# Designing a minibinder against tail tube protein

The target is tail tube protein: MELSRGRIGSLKRLFSPLMGLFLWSKTMARAIKFNQTQIKIALGYATQTVTPSKIERTDPRAPVFTSAKHGLATGDVIFLSGTDYSTASGYFSVAVSDENTFTVSRPDFSLLSAADLAKLVYAKAEMSGLCEAKDIDITPFSVDYETVTTNCDEVSREEGTVKAGEGSMNIYWSMDKELHLKLEEMGQNQIATYFQFRQPNGKRVRGYQCTVSEFSYSGEADGNYSGKVGFKFQSLKHDVLLP

The starting binder has 72 residues: DNFEPDHILTFKLSPDLVFDSDEELMEFLDDLTPFLINQFGLEPDEGGNNYVEAEYDYDTRTLTITRYRKKQ

Backbone model:
């Protein structure tokens, strides 16, 4: 019932002077090269589903699954199904506690009944590495604005719009590469997927729930065939720290 | 009462931003609000001379960020 009430009124937050969250002291860091960046995209999931023996939702956005000898590693992705709840369906990354337990990152099980939890199954996502990327551009959300202050205003004003975030990659495209054919199909059908990347030697894997929003390609007389893969994000970034 | 607005940001969320729950929306707003505060240089100072209020209106899908300063 709280969700239906949210259409009336407003949500308010106050940032006090004591919220002096200061960003940091500056340090000079060595630039990180793009080469050897690991990029992975879910092309599907395993046919065999697994029913966890136990689901604990002390934190409904970080539920703990018990599944004997699950074989997952931290940073792996699973596909959840079994219910009609969007917050408990689709791709999610995992953090492994031990050989029998793992935490699912960023679903929301708060609205699921015990019967709903009993219906949940998962399958390991089939993550495919993309090795043909020339670059990657990530915009977590897009903000357009204009200043609307007049000469008589004592208050500065900006007005704008916030749009969905997106990502894109320019790639070396090949008609015979199965990954590229699959990405094209996913773009044509706006298939939900999971996008991950990790900088060279990094301990952090960043992931996004997304759809493939664009797939295009071209060739030039004196150049390589190239393509563009676009993603429209459906979630905030989620970072997983590797052991 | 001792404070007055000196800067107002008004940002409407595009219809293509879809949220499955109020909690997901709040998480997005918690990322967006500090970003906008930083982008426009509105961070409150340590002296307590200003503060920032963020308000989201569900009907208009509008985030309003107002910085208040202490009156002279």
């Amino acid at each position: 019932m709280e969700l239906s009430r949210g259409r009336i009124g407003s949500l308010k937050r106050l940032f006090s002077p004591l919220m002096g969250l200061f960003l940091w002291s500056k340090t000079m860091a060595r630039a990180i090269k793009f080469n050897q960046t690991q990029i992975k995209i879910a092309l599907g999931y395993a046919t065999q589903t697994v029913t966890p023996s136990k689901i604990e939702r002390t934190d409904p956005r970080a539920p703990v699954f018990t599944s004997a000898k699950h074989g997952l590693a931290t940073g792996d992705v699973i596909f959840l199904s079994g219910t009609d709840y969007s917050t408990a369906s689709g791709y999610f990354s995992v953090a492994v506690s031990d050989e029998n337990t793992f935490t699912v990152s960023r679903p929301d099980f708060s609205l699921l009944s015990a019967a709903d939890l009993a219906k949940l199954v998962y399958a390991k996502a089939e993550m495919s590495g993309l090795c043909e990327a020339k670059d990657i551009d990530i915009t977590p959300f897009s903000v357009d604005y204009e200043t609307v202050t007049t000469n008589c205003d004592e208050v500065s004003r900006e007005e704008g719009t916030v749009k969905a975030g997106e990502g894109s990659m320019n790639i070396y495209w090949s008609m015979d590469k199965e990954l590229h054919l699959k990405l094209e199909e996913m773009g044509q059908n706006q298939i939900a997927t999971y996008f991950q990347f990790r900088q060279p030697n990094g301990k952090r894997v960043r992931g996004y729930q997304c759809t493939v929003s664009e797939f295009s390609y071209s060739g030039e007389a004196d150049g390589n065939y190239s393509g563009k893969v676009g993603f429209k994000f459906q979630s905030l970034k989620h970072d997983v720290l590797l052991p | 009462d001792n404070f007055e607005p000196d800067h107002i940001l008004t940002f409407k969320l595009s219809p293509d931003l879809v949220f499955d729950s109020d909690e997901e929306l709040m998480e997005f707003l918690d990322d967006l609000t500090p970003f906008l505060i930083n982008q426009f240089g509105l961070e409150p100072d340590e002296g307590g001379n200003n503060y920032v209020e963020a308000e989201y209106d569900y009907d208009t899908r509008t985030l309003t960020i107002t910085r208040y300063r202490k009156k002279q």

Every structure and outcome here is a computer prediction, not a measurement.

## The strands and the helix

The first candidate swaps binder Ile8 to Val and Asn38 to Val. Ile8, in the first strand, lies against target Val155 and Arg157 and makes backbone hydrogen bonds with Ser156 and Glu158. Asn38, in the helix, has no stable partner. The modelled interface deteriorates, with no reliable placement for the binder. Shortening Ile8 may loosen the strand pairing, but either swap could be responsible.

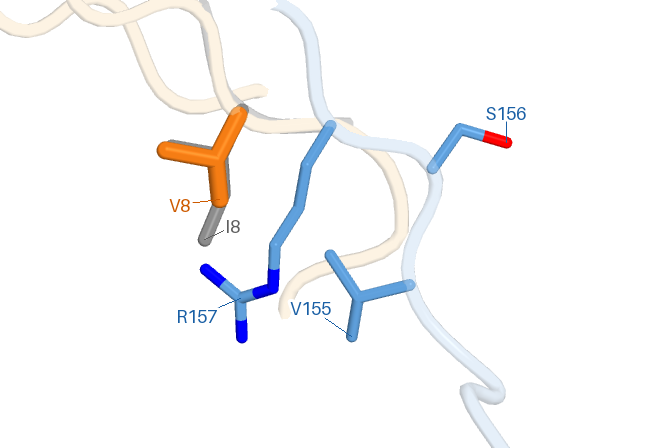
Ile8 to Val near target Val155, Ser156 and Arg157, with the old side chain gray, the new one orange and target residues blue. Each close-up shows one of several predicted models, with close polar atoms joined by dashes; the text counts only contacts that most of the models share.

Next comes Tyr56 to Met in the binder's second strand, where the tyrosine's backbone bonds to target Leu11. The swap is predicted to be harmless but no help, so the starting design remains the current lead. Methionine keeps the bond, which needs no aromatic ring.

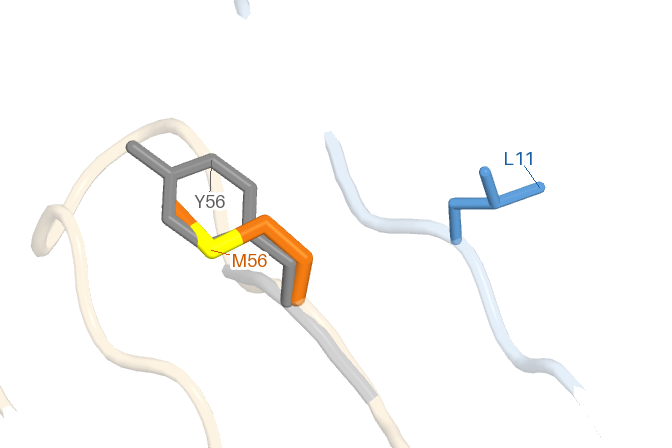
Tyr56 to Met beside target Leu11.

Phe35 to Ala and Ala54 to Val arrive together. Binder Phe35 rests on target Phe141, and Ala54 pairs through its backbone with Arg13. The predicted effect is negative. Both contacts survive and Val54 reaches target Phe15, while binder Tyr58 loses Leu11. Alanine probably covers Phe141 less well, though the swaps cannot be judged separately.

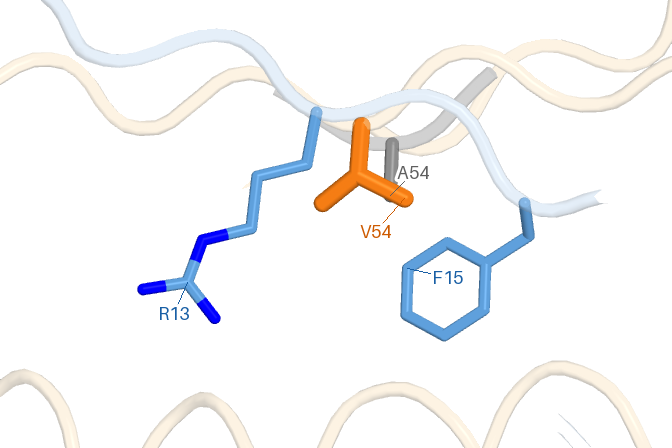
Ala54 to Val with target Arg13 and Phe15.

Binder Leu32 sits in the helix against the target's hydrophobic Phe141 and Val162. Swapping Leu32 to Ile is predicted to weaken binding. Isoleucine touches the same residues, and Tyr58 again loses target Leu11. As the two side chains are equal in size, shape may be the issue.

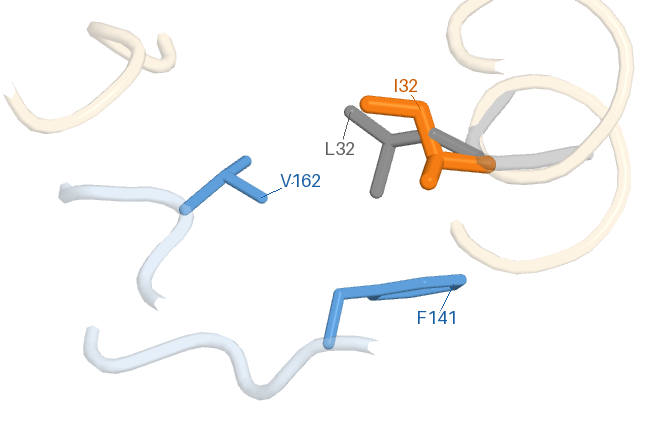
Leu32 to Ile against target Phe141 and Val162.

Farther along the helix, Gln39 to Trp replaces a residue that only grazes target Tyr145. The modelled interface deteriorates, leaving the binder's position uncertain. The large ring may not fit, but there are no dependable contacts to confirm that.

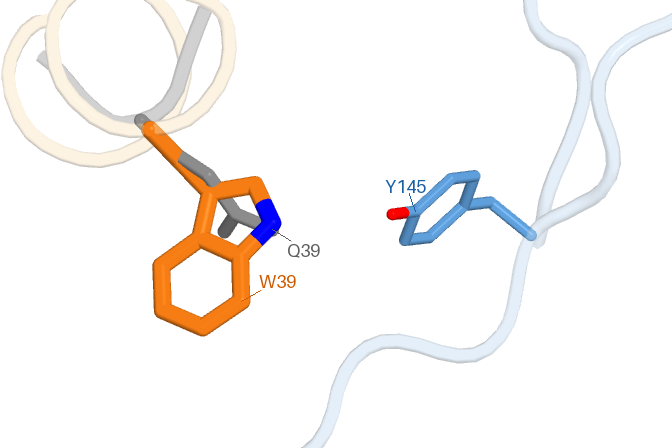
Gln39 to Trp near target Tyr145.

Another candidate swaps Leu32 to Val, at the position facing target Phe141 and Val162. This is predicted to strengthen binding, and it becomes the current lead. Valine keeps both partners, and binder Phe35 gains target Val143. A smaller side chain may let the helix settle closer. Tyr58 loses Leu11 here too, so that loss alone is unlikely to explain the isoleucine result.

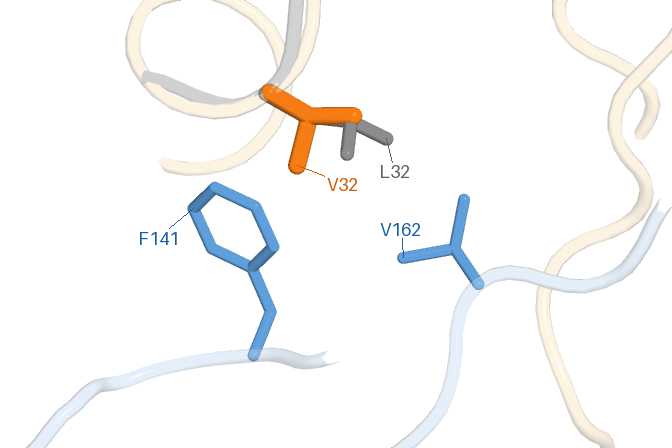
Leu32 to Val against target Phe141 and Val162.

Phe11 to Asp and Phe35 to Arg are tried as a pair. Binder Phe11 spans target Val143, Tyr145, Gly160, Thr161 and Val162, while Phe35 covers Phe141 and Val143. The predicted effect is strongly negative, and no convincing complex emerges. Burying charges on this largely hydrophobic surface is probably costly, although neither swap is tested alone.

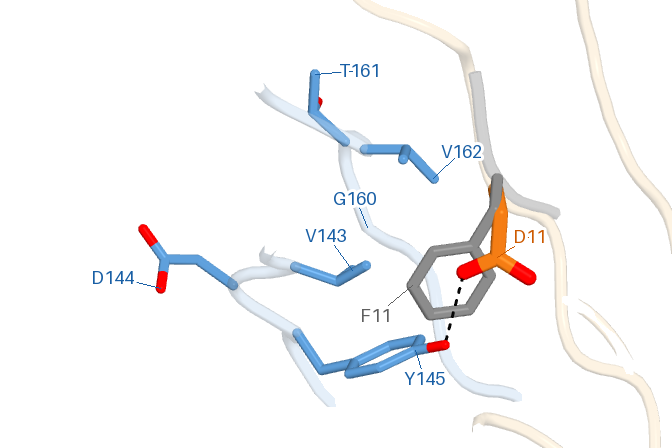
Phe11 to Asp among target Val143, Tyr145, Gly160 and Val162.

Phe28 to Trp enlarges a helix residue that leans on target Phe141 and Val162. It is predicted to impair binding severely. The binder has no trustworthy placement, perhaps because the space that holds phenylalanine cannot take a double ring.

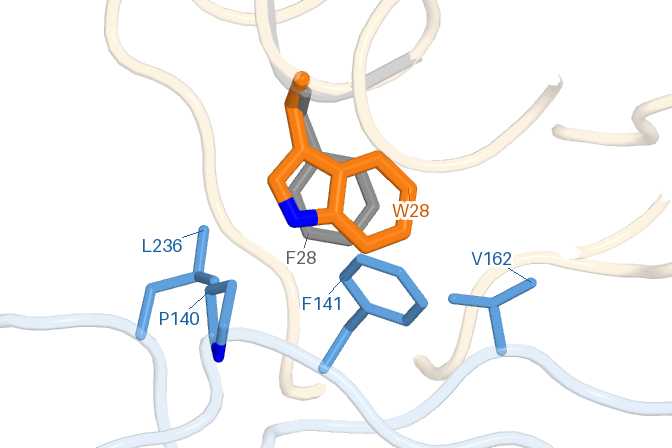
Phe28 to Trp laid onto the current lead's pose, near target Phe141, Val162 and Leu236.

## The loops and neighbouring positions

Two binder loops change at once with Asp20 to Leu and Tyr58 to Thr. Asp20 forms a salt bridge with target Arg106, while Tyr58 touches Ser10 and bonds to the backbone of Gly9. The modelled interface improves greatly, and both swaps enter the current lead.

Leu20 now meets target Leu236, and Thr58 keeps the Gly9 bond. Binder Asp16 gains target Ala164 and Lys232, while Phe19 loses Leu236 and Glu24 loses its salt bridge to Arg106. Hydrophobic contact and a resettled loop may outweigh the lost charge pairs, but the credit cannot be divided between the swaps.

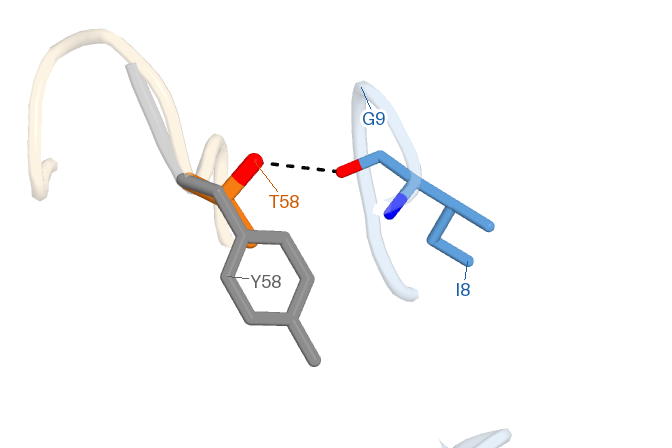
Tyr58 to Thr beside target Ile8 and Gly9.

The next candidate combines Leu13 to Phe, which faces target Val162, with Ala54 to Trp, whose backbone pairs with target Arg13. Together they are predicted to be very harmful. The binder shifts: Phe13 still touches Val162, but Trp54 lies against target Ser4, Arg5 and Gly6, bonding to Gly6 instead of Arg13. Added bulk at either position may disrupt the original pairing.

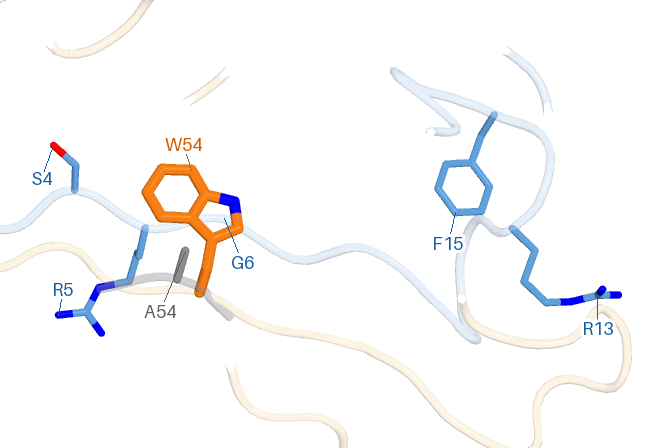
Ala54 to Trp with target Ser4, Arg5, Gly6, Arg13 and Phe15.

Binder Asp22, early in the helix, has no lasting contact with the target. With Asp22 to Glu, the modelled interface deteriorates sharply. Glutamate gains a salt bridge to target Arg5, but binder Asp16 lets go of Ala164 and Lys232. Aspartate often stabilizes the start of a helix, so its role may be to hold the preceding loop in place.

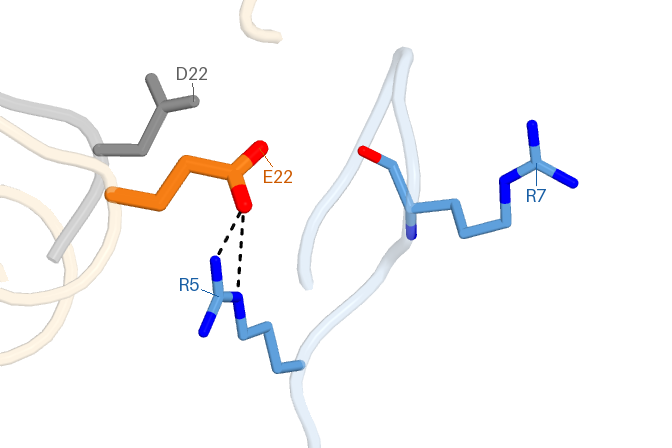
Asp22 to Glu near target Arg5 and Arg7.

Glu43 to Phe changes a binder loop residue that also lacks a regular partner. Predicted binding is essentially unchanged, and the current lead stays. The ring finds target Met19 and Gly20, while binder Phe28 loses Leu236, so gain and loss may cancel.

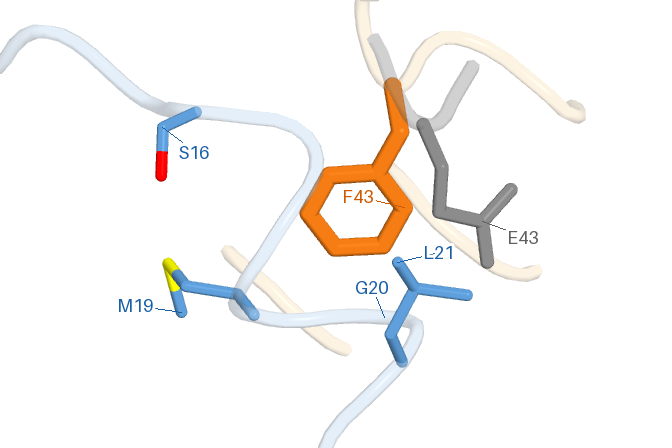
Glu43 to Phe near target Ser16, Met19, Gly20 and Leu21.

Asp22 to Arg reverses the charge at the helix position with no steady target partner. It is predicted to weaken binding greatly. Arginine only brushes target Leu11, binder Phe11 loses Val143, and Asp16 again loses Ala164. Since either charge fares badly, aspartate's short shape probably matters.

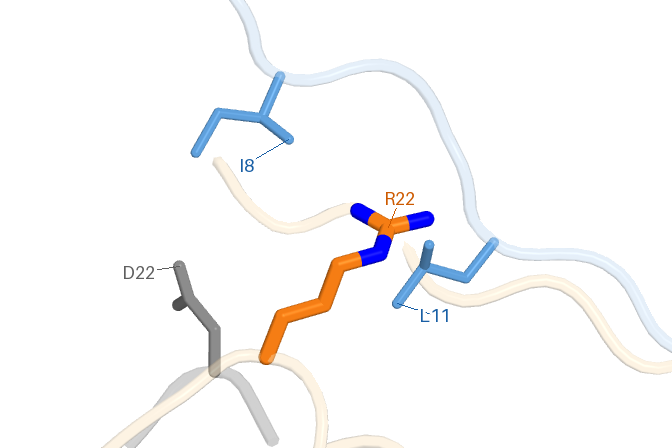
Asp22 to Arg near target Ile8 and Leu11.

Binder Glu27 forms salt bridges with target Arg61 and Arg106 and touches Leu236. For Glu27 to Pro, the predicted effect is strongly negative. Proline hardly reaches the arginines, and binder Glu24 loses its bridge to Arg61. Besides removing a charge, proline lacks the backbone hydrogen that a helix needs, so it may distort this one.

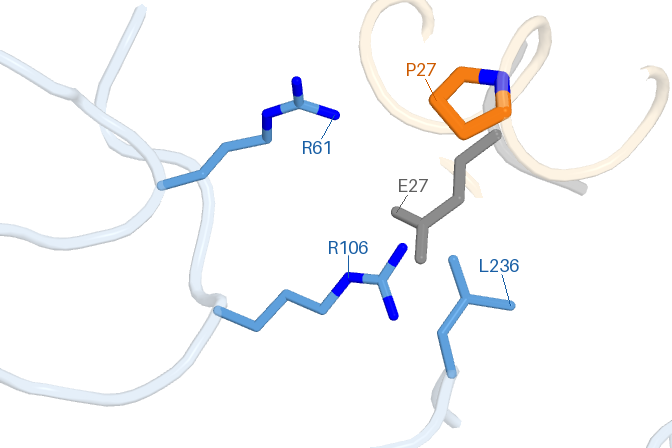
Glu27 to Pro with target Arg61, Arg106 and Leu236.

Asp16 to Asn neutralizes a binder loop residue that bonds to the backbone of target Ala164 and forms a salt bridge with Lys232. The swap is predicted to improve binding and joins the current lead. Asn16 instead hydrogen-bonds to target Ser86. Binder Leu17 gains Leu236 and Val18 gains Arg61 and Thr87, while Phe19 leaves Gln234 and Ser235 and Leu20 leaves Leu236. The neutral amide seems to let the loop find a better seat.

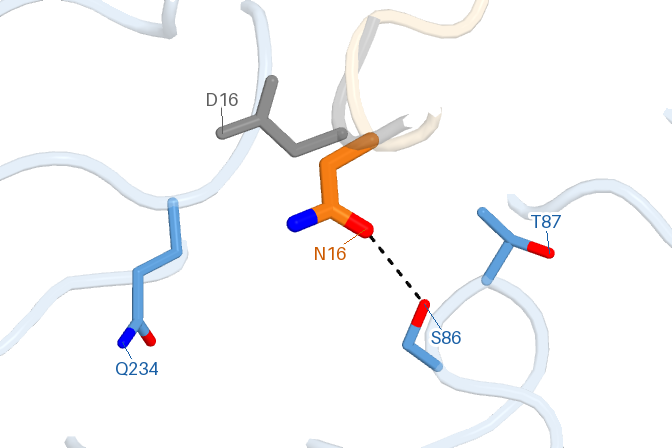
Asp16 to Asn near target Ser86, Thr87 and Gln234.

In that loop, Leu20 now rests on target Arg106. Swapping Leu20 to Tyr is predicted to be very harmful. Tyrosine touches target Arg61 and Arg106 and hydrogen-bonds to Ser105 and the Arg106 backbone. These richer contacts do not explain the result.

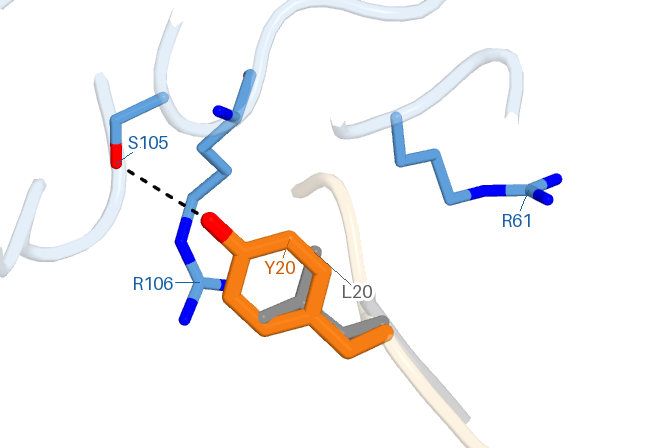
Leu20 to Tyr with target Arg61, Ser105 and Arg106.

## The helix against Phe141

Val32 to Tyr puts a ring at the binder position touching target Phe141 and Val162. The modelled interface deteriorates. Tyrosine keeps both partners, and binder Phe11 trades Thr161 for Glu159 while Leu17 gains Phe141. However, Phe28 loses Val162 and Phe35 loses Phe141. The ring probably crowds its neighbours, consistent with valine, the smallest residue tried here, faring best.

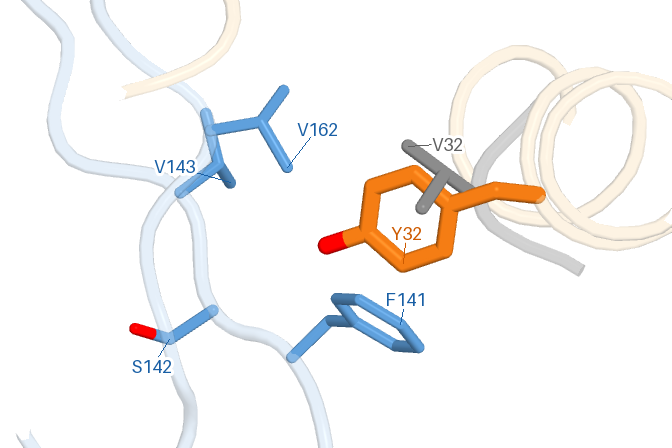
Val32 to Tyr among target Phe141, Ser142, Val143 and Val162.

## What this target wants

The best design carries Asp16 to Asn, Asp20 to Leu, Leu32 to Val and Tyr58 to Thr, and is predicted to bind far better than the start.

Its sequence is: DNFEPDHILTFKLSPNLVFLSDEELMEFLDDVTPFLINQFGLEPDEGGNNYVEAEYDTDTRTLTITRYRKKQ

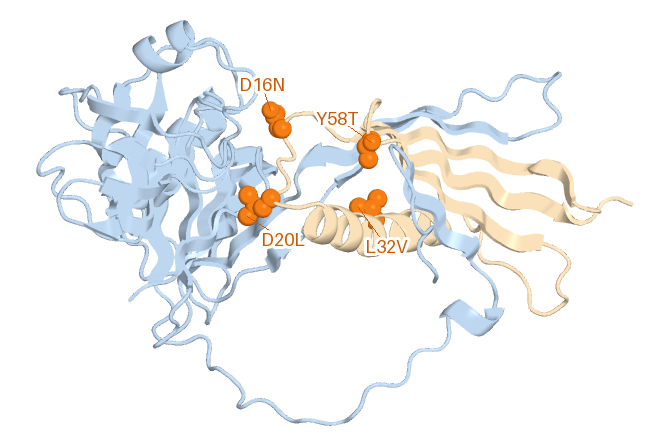
The final complex, with the target pale blue, the binder pale orange and the changed side chains as orange spheres.

The predictions favor backbone pairing along two target segments: binder residues 6 to 14 with target Ser156 to Val162, and binder residues 52 to 58 with target Gly9 to Phe15. Position 56 tolerates methionine, while alanine is the safer choice at 54, where larger residues appear only in unfavorable pairs of swaps.

Over target Phe141, Val143, Tyr145 and Val162, they favor closely fitted hydrophobic side chains: phenylalanine at binder positions 11, 28 and 35, and a small valine at 32. In the loop after the first strand, they favor neutral Asn16 and the Leu20 introduced alongside Thr58. Asp22 is worth keeping, as is Glu27 near the target's arginines.

The predictions argue against charges on the hydrophobic patch, proline in the helix, and larger rings at binder positions 20, 28, 32 and 39. A new contact is not enough on its own, since several swaps gain one while the modelled interface as a whole deteriorates.